User: How does a nanobody grip a site where greasy side chains lie beside acidic ones, so that it must bury the first without leaving the second short of polar partners? The target is an archaeal DUF424 domain-containing protein.

Target sequence: MYAKKHVKTIDDGSKRSVLALCDATVLGKVLEEGKVFLDLKTNAGFYNGTLVKPLQAQTMLEEALVDAHCSINAVGEKSVSCLAKALPSFKPEKTKSVQGVPHAHVYRV

Starting nanobody: QLQLVESGGGLVQAGGSMRLSCAASRNILDYVMGWHRQAPGKQRELVAKIVSSYGLYADSVKGRFTISRDNTKNTVYLQMNSLKVEDTAVYYCAAEAILEKGTYWGQGTQVTVSS

Predicted starting complex, target first:
Amino acid sequence: MYAKKHVKTIDDGSKRSVLALCDATVLGKVLEEGKVFLDLKTNAGFYNGTLVKPLQAQTMLEEALVDAHCSINAVGEKSVSCLAKALPSFKPEKTKSVQGVPHAHVYRV
Amino acid sequence: QLQLVESGGGLVQAGGSMRLSCAASRNILDYVMGWHRQAPGKQRELVAKIVSSYGLYADSVKGRFTISRDNTKNTVYLQMNSLKVEDTAVYYCAAEAILEKGTYWGQGTQVTVSS
């Protein structure tokens, strides 16, 4: 899996971040199903971070979850499975698929 | 709806150890669990937070305190070692919801470290 953390400073000086987690097998693909579009080729820069093993990904997800200002974007079966282990209450029906590739977002409120 | 009850506080000599417990009224899987403290005349400050097995600590307690959780007992612990007089405070358990808004607080437990 590839993992990449993005940090943005917003107008009030506070920081927002996103942890992007993507299966290595789907990076560089363009996935389309009906009107739904998941472009991992044009957007590869959002996901093409550090190659991590499942245990490392699990730790990064837990670290992200402890931060109320860090959202999560996960693409691929392994990536979504790691998210479900880190957040057991995350409902499977919140996971969407495009051409059999699952993806999920955890937005912070 | 989520109720938190702290226990384990009391009087301890400097250099000593103490374990705090926080019992939740229901499962804690959806929460960032944490400990905060408030010394007399000071603002409440974060001590530690935990999600799953990942703990985050204030600099003042790193290496001395350990946060842990037992999901089967809906309980969070704070193991406090090498206690200092400046650790004297009321310690509060907190539960911060991950997927919705809400933070729940316990009533607090007094920890007094004497020299």

Reply: It has to match both shape and polarity, which we can examine one mutation at a time against the current lead, the best design so far. The structures and binding outcomes here are all predictions, with no affinity measurements behind them. Residues are numbered sequentially along each chain, not by an antibody scheme.

User: The first round is K101F, in the binder's CDR3. What happens?

Reply: It is predicted to weaken binding greatly. Lysine rests against target V109, whereas the phenylalanine variant has no reliable placement. A hydrophobic neighbour apparently does not guarantee that a ring can replace a flexible, charged chain. The start remains the current lead.

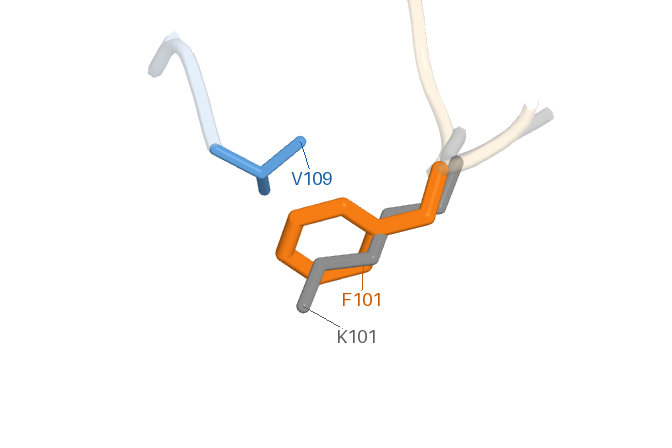
K101F beside target V109, with the old side chain in gray, the new one in orange and target residues in blue. Dashes in these pictures mark polar contacts in a single prediction; the text follows the consensus of the predictions, so the two can differ.

User: What about S53I, in CDR2?

Reply: The modelled interface deteriorates sharply. Serine only grazes target E62, and with isoleucine the binding arrangement becomes uncertain. A greasy group may be unwelcome beside that carboxylate.

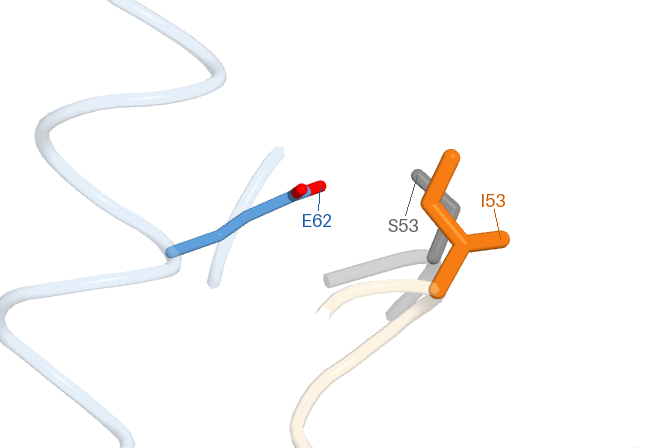
S53I with target E62.

User: And Y54H, next door?

Reply: Y54H comes out behind in the prediction. Tyrosine lies against target E62, E63 and V66 and hydrogen-bonds to E63. Histidine's contacts cannot be assigned, but its smaller ring may be unable to do both jobs.

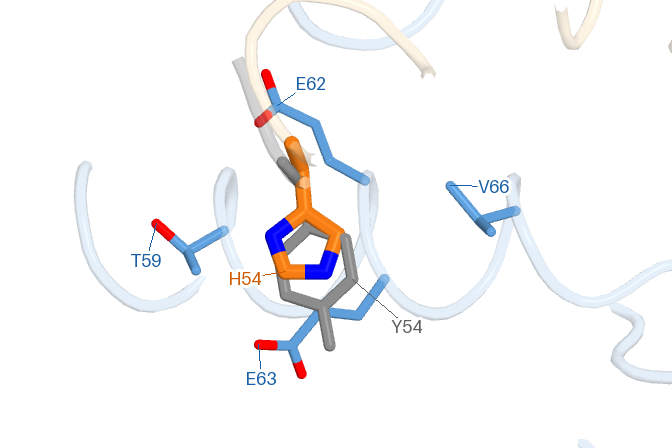
Y54H with target T59, E62, E63 and V66.

User: How does V32Y fare in CDR1?

Reply: It is far inferior by the score. The binder's valine meets target V66 in a compact hydrophobic contact. The tyrosine variant finds no convincing fit, perhaps because the ring needs more room than this spot offers.

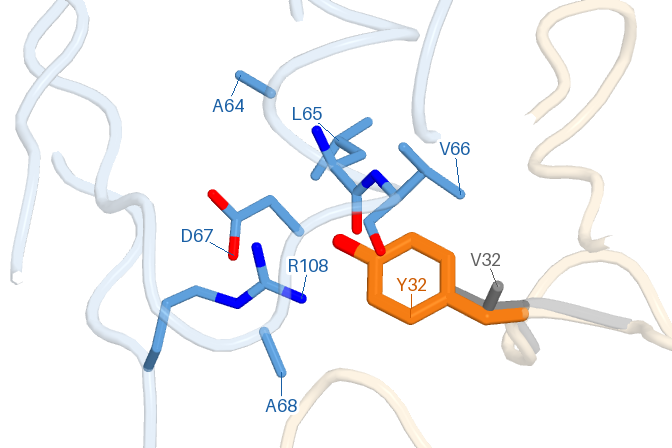
V32Y laid onto the earlier design's pose, with target A64, L65, V66, D67, A68 and R108.

User: What does V51L do in CDR2?

Reply: It comes out about level in the prediction and is not kept. Valine touches target L65 and V66, while leucine retains only L65. Binder D30 gains a hydrogen bond to the backbone of target S89, but binder Y54 loses its bond to target E63. These changes plausibly cancel.

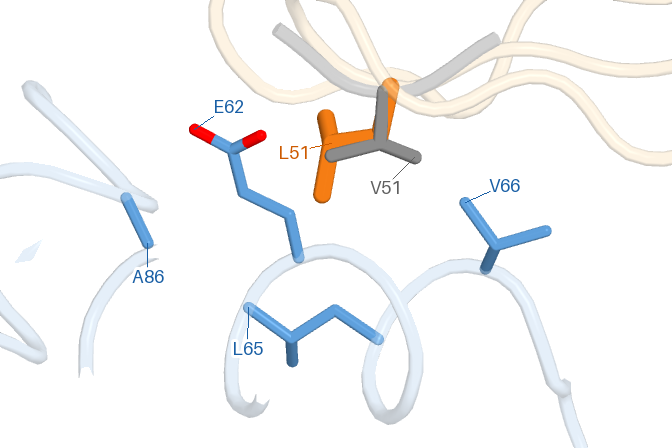
V51L with target E62, L65, V66 and A86.

User: Back at position 53, how does S53Y do?

Reply: S53Y is predicted to weaken binding. Serine's light touch on target E62 gives way to an unresolved complex. Isoleucine and tyrosine both lose, suggesting a preference for something small and polar, though size alone cannot explain why the larger tyrosine costs less.

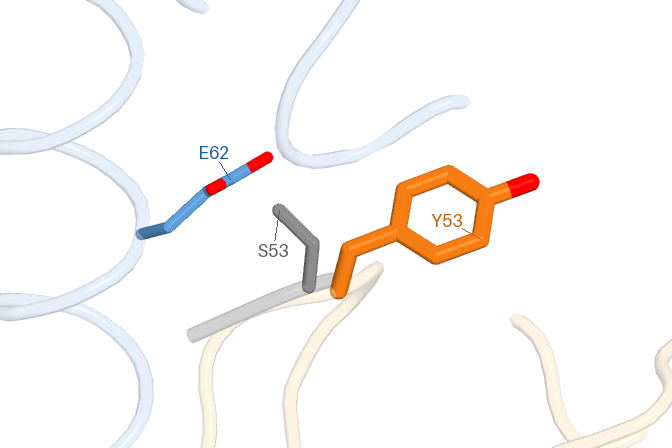
S53Y with target E62.

User: And V32F in CDR1?

Reply: It falls far behind in the prediction. No dependable arrangement replaces valine's contact with target V66. Phenylalanine lacks tyrosine's hydroxyl and still fares badly, so ring bulk is the likelier shared problem.

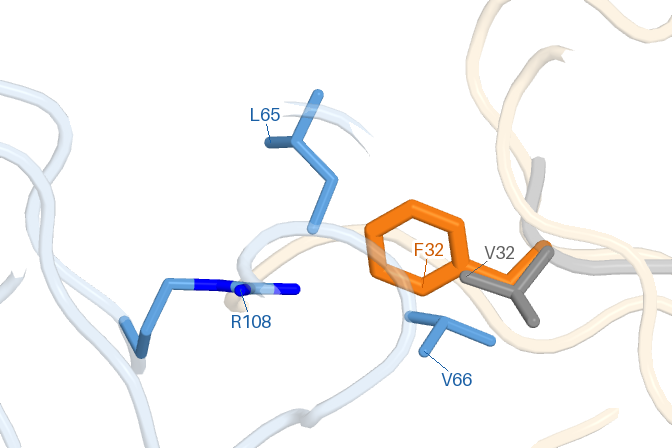
V32F laid onto the earlier design's pose, with target L65, V66 and R108.

User: What comes of I98Q in CDR3?

Reply: The modelled interface deteriorates severely. Isoleucine nestles against target L87, and the glutamine variant cannot be placed with confidence. Burying an amide against leucine would sacrifice hydrogen bonds to water without replacing them, which may explain the loss.

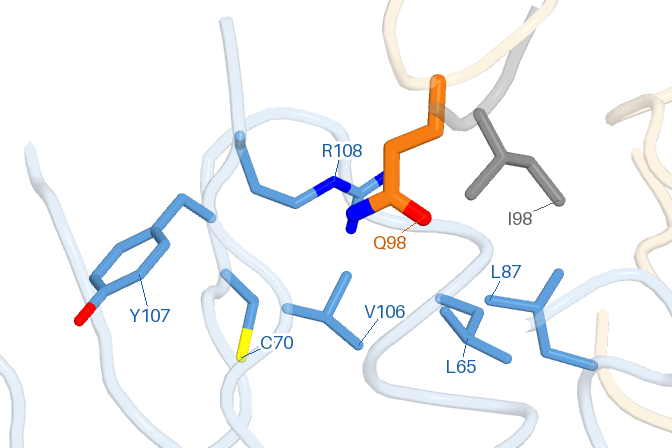
I98Q laid onto the earlier design's pose, with target L65, C70, L87, V106, Y107 and R108.

User: How about K49M in CDR2?

Reply: K49M is inferior by the score. Lysine leans on target V66, while methionine's contacts are uncertain. Both chains are long and flexible, so the charged tip probably contributes something beyond packing.

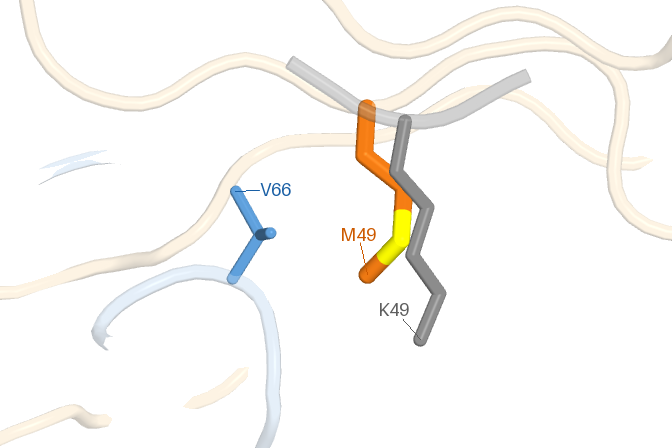
K49M with target V66.

User: What happens with Y54K in the same loop?

Reply: It is predicted to weaken binding substantially. Lysine might seem a match for target E62 and E63, yet no trustworthy complex emerges. Opposite charge seems a poor substitute for tyrosine's broad packing and its hydrogen bond to E63.

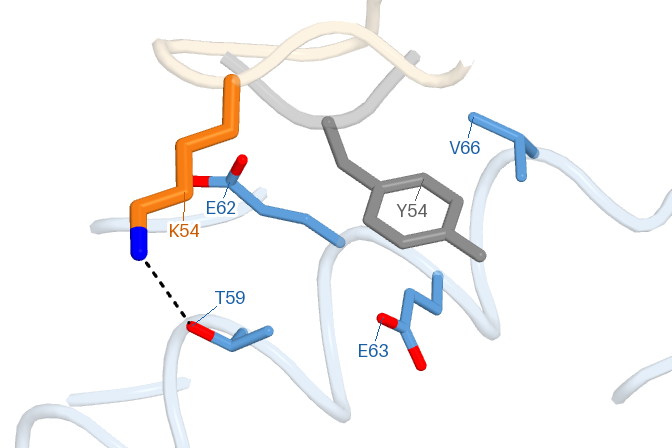
Y54K with target T59, E62, E63 and V66.

User: And Y54R?

Reply: That also comes out far behind in the prediction, with no settled binding geometry. All three replacements suggest that the surface formed by target E62, E63 and V66 prefers a broad aromatic ring with a polar tip.

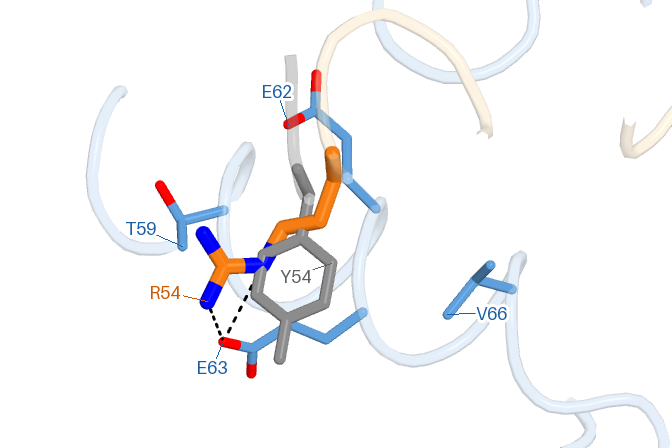
Y54R with target T59, E62, E63 and V66.

User: How does K101Y compare, in CDR3?

Reply: By the score, it is greatly inferior. Lysine's contact with target V109 has no clear counterpart in the variant. Both aromatics lose here, although the contacts do not reveal whether charge or shape matters more.

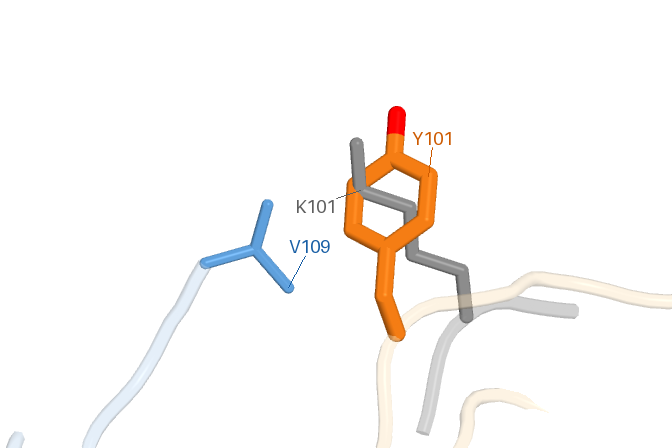
K101Y with target V109.

User: What about E96D, also in CDR3?

Reply: Predicted binding is essentially unchanged. Neither residue makes a lasting contact with the target, so shortening the chain while keeping its charge seems to matter little. The starting design is still the current lead.

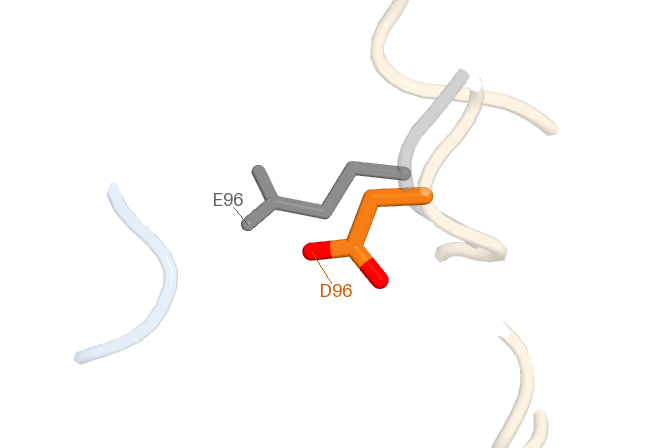
E96D, with no target residue near enough to be drawn.

User: What does S52R do in CDR2?

Reply: S52R is predicted to strengthen binding and becomes the current lead. Serine touches target E62 and hydrogen-bonds to it. Arginine gives up that bond but lies against both E62 and A86. Elsewhere, binder V51 now touches target E62, binder S53 hydrogen-bonds to it, and binder L99 meets target S89. Arginine's reach, and its positive charge near an acid, may help seat the loop.

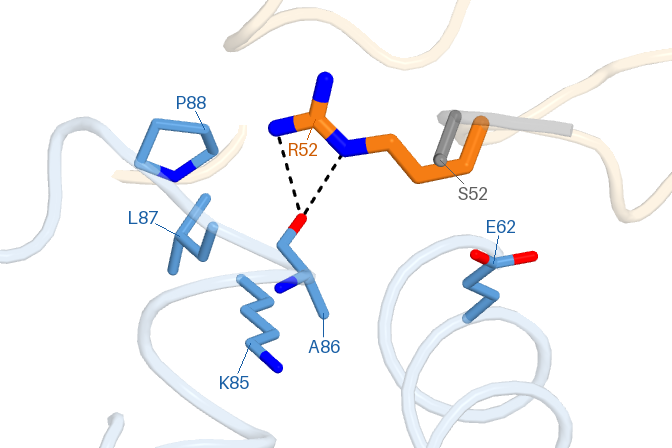
S52R with target E62, K85, A86, L87 and P88.

User: With R52 carried forward, how does V51Y fare?

Reply: The modelled interface improves, and the mutation is kept. Tyrosine preserves valine's contacts with target E62, L65 and V66 and adds a hydrogen bond to the backbone of A86. Binder I98 also gains contact with target L65. Leucine brings no benefit here, so reach and a hydroxyl may matter more than extra hydrophobic bulk, though the leucine variant lacks R52.

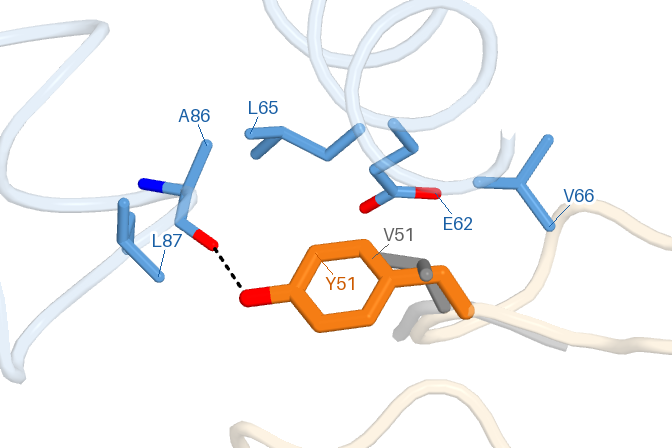
V51Y with target E62, L65, V66, A86 and L87.

User: And L56V, in CDR2 of that current lead?

Reply: It comes out ahead in the prediction and is retained. Leucine scarcely reaches target V66, whereas valine sits against it, and binder Y54 gains contact with target T59. The shorter, branched side chain may let the loop settle closer to the helix.

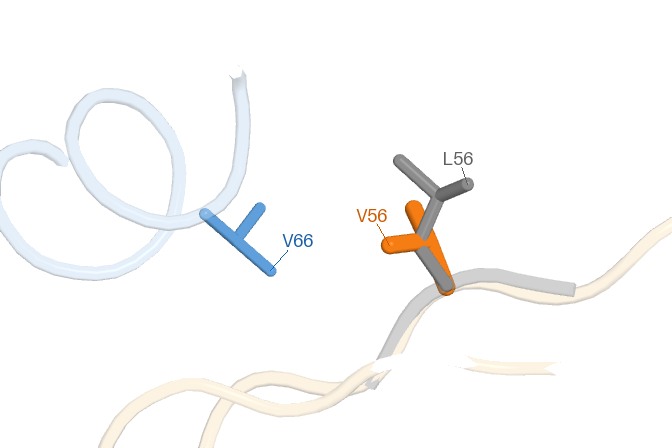
L56V with target V66.

User: Which design is best overall?

Reply: The one combining S52R, V51Y and L56V, all in CDR2. It is far superior to the start by the score, and its interface is predicted with confidence.

Final nanobody: QLQLVESGGGLVQAGGSMRLSCAASRNILDYVMGWHRQAPGKQRELVAKIYRSYGVYADSVKGRFTISRDNTKNTVYLQMNSLKVEDTAVYYCAAEAILEKGTYWGQGTQVTVSS

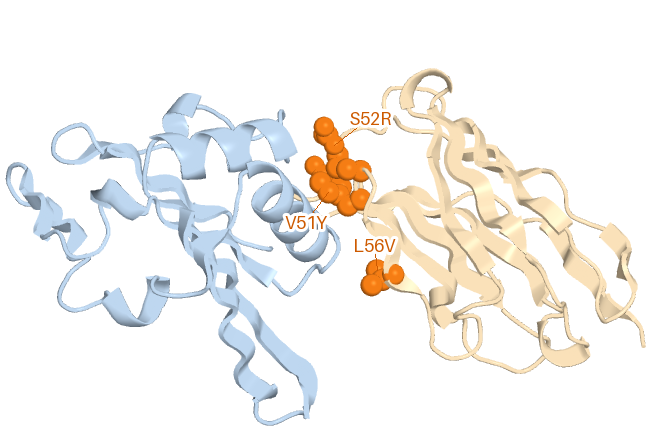
The whole final complex, with the target in pale blue, the binder in pale orange and the side chains changed by V51Y, S52R and L56V as orange spheres.

User: So what does this target want from a binder?

Reply: The predictions favor close packing on its hydrophobic residues, with polar partners around them. Target V66 is surrounded by binder V32, K49, Y51, Y54 and V56, and K49 also hydrogen-bonds to its backbone in the final model. From CDR3, I98 covers target L65 and L87, while L99 covers target L87, S89 and F90.

Along the acidic stretch of helix, binder S53 hydrogen-bonds to target E62 and binder Y54 to target E63. Binder R52 ends up lying against target E62 and P88. Further hydrogen bonds link binder Y51 to the backbone of target A86, and binder D30 to target S89.

The favored binder therefore has compact valines at 32 and 56, tyrosines that both pack and hydrogen-bond at 51 and 54, a long arginine at 52, a small polar residue at 53 and a hydrophobic one at 98. The predictions argue against rings at 32 or 101, bulky hydrophobic groups at 53, an amide at 98, methionine in place of K49, and trading Y54 for histidine or a positive charge simply because acids lie nearby.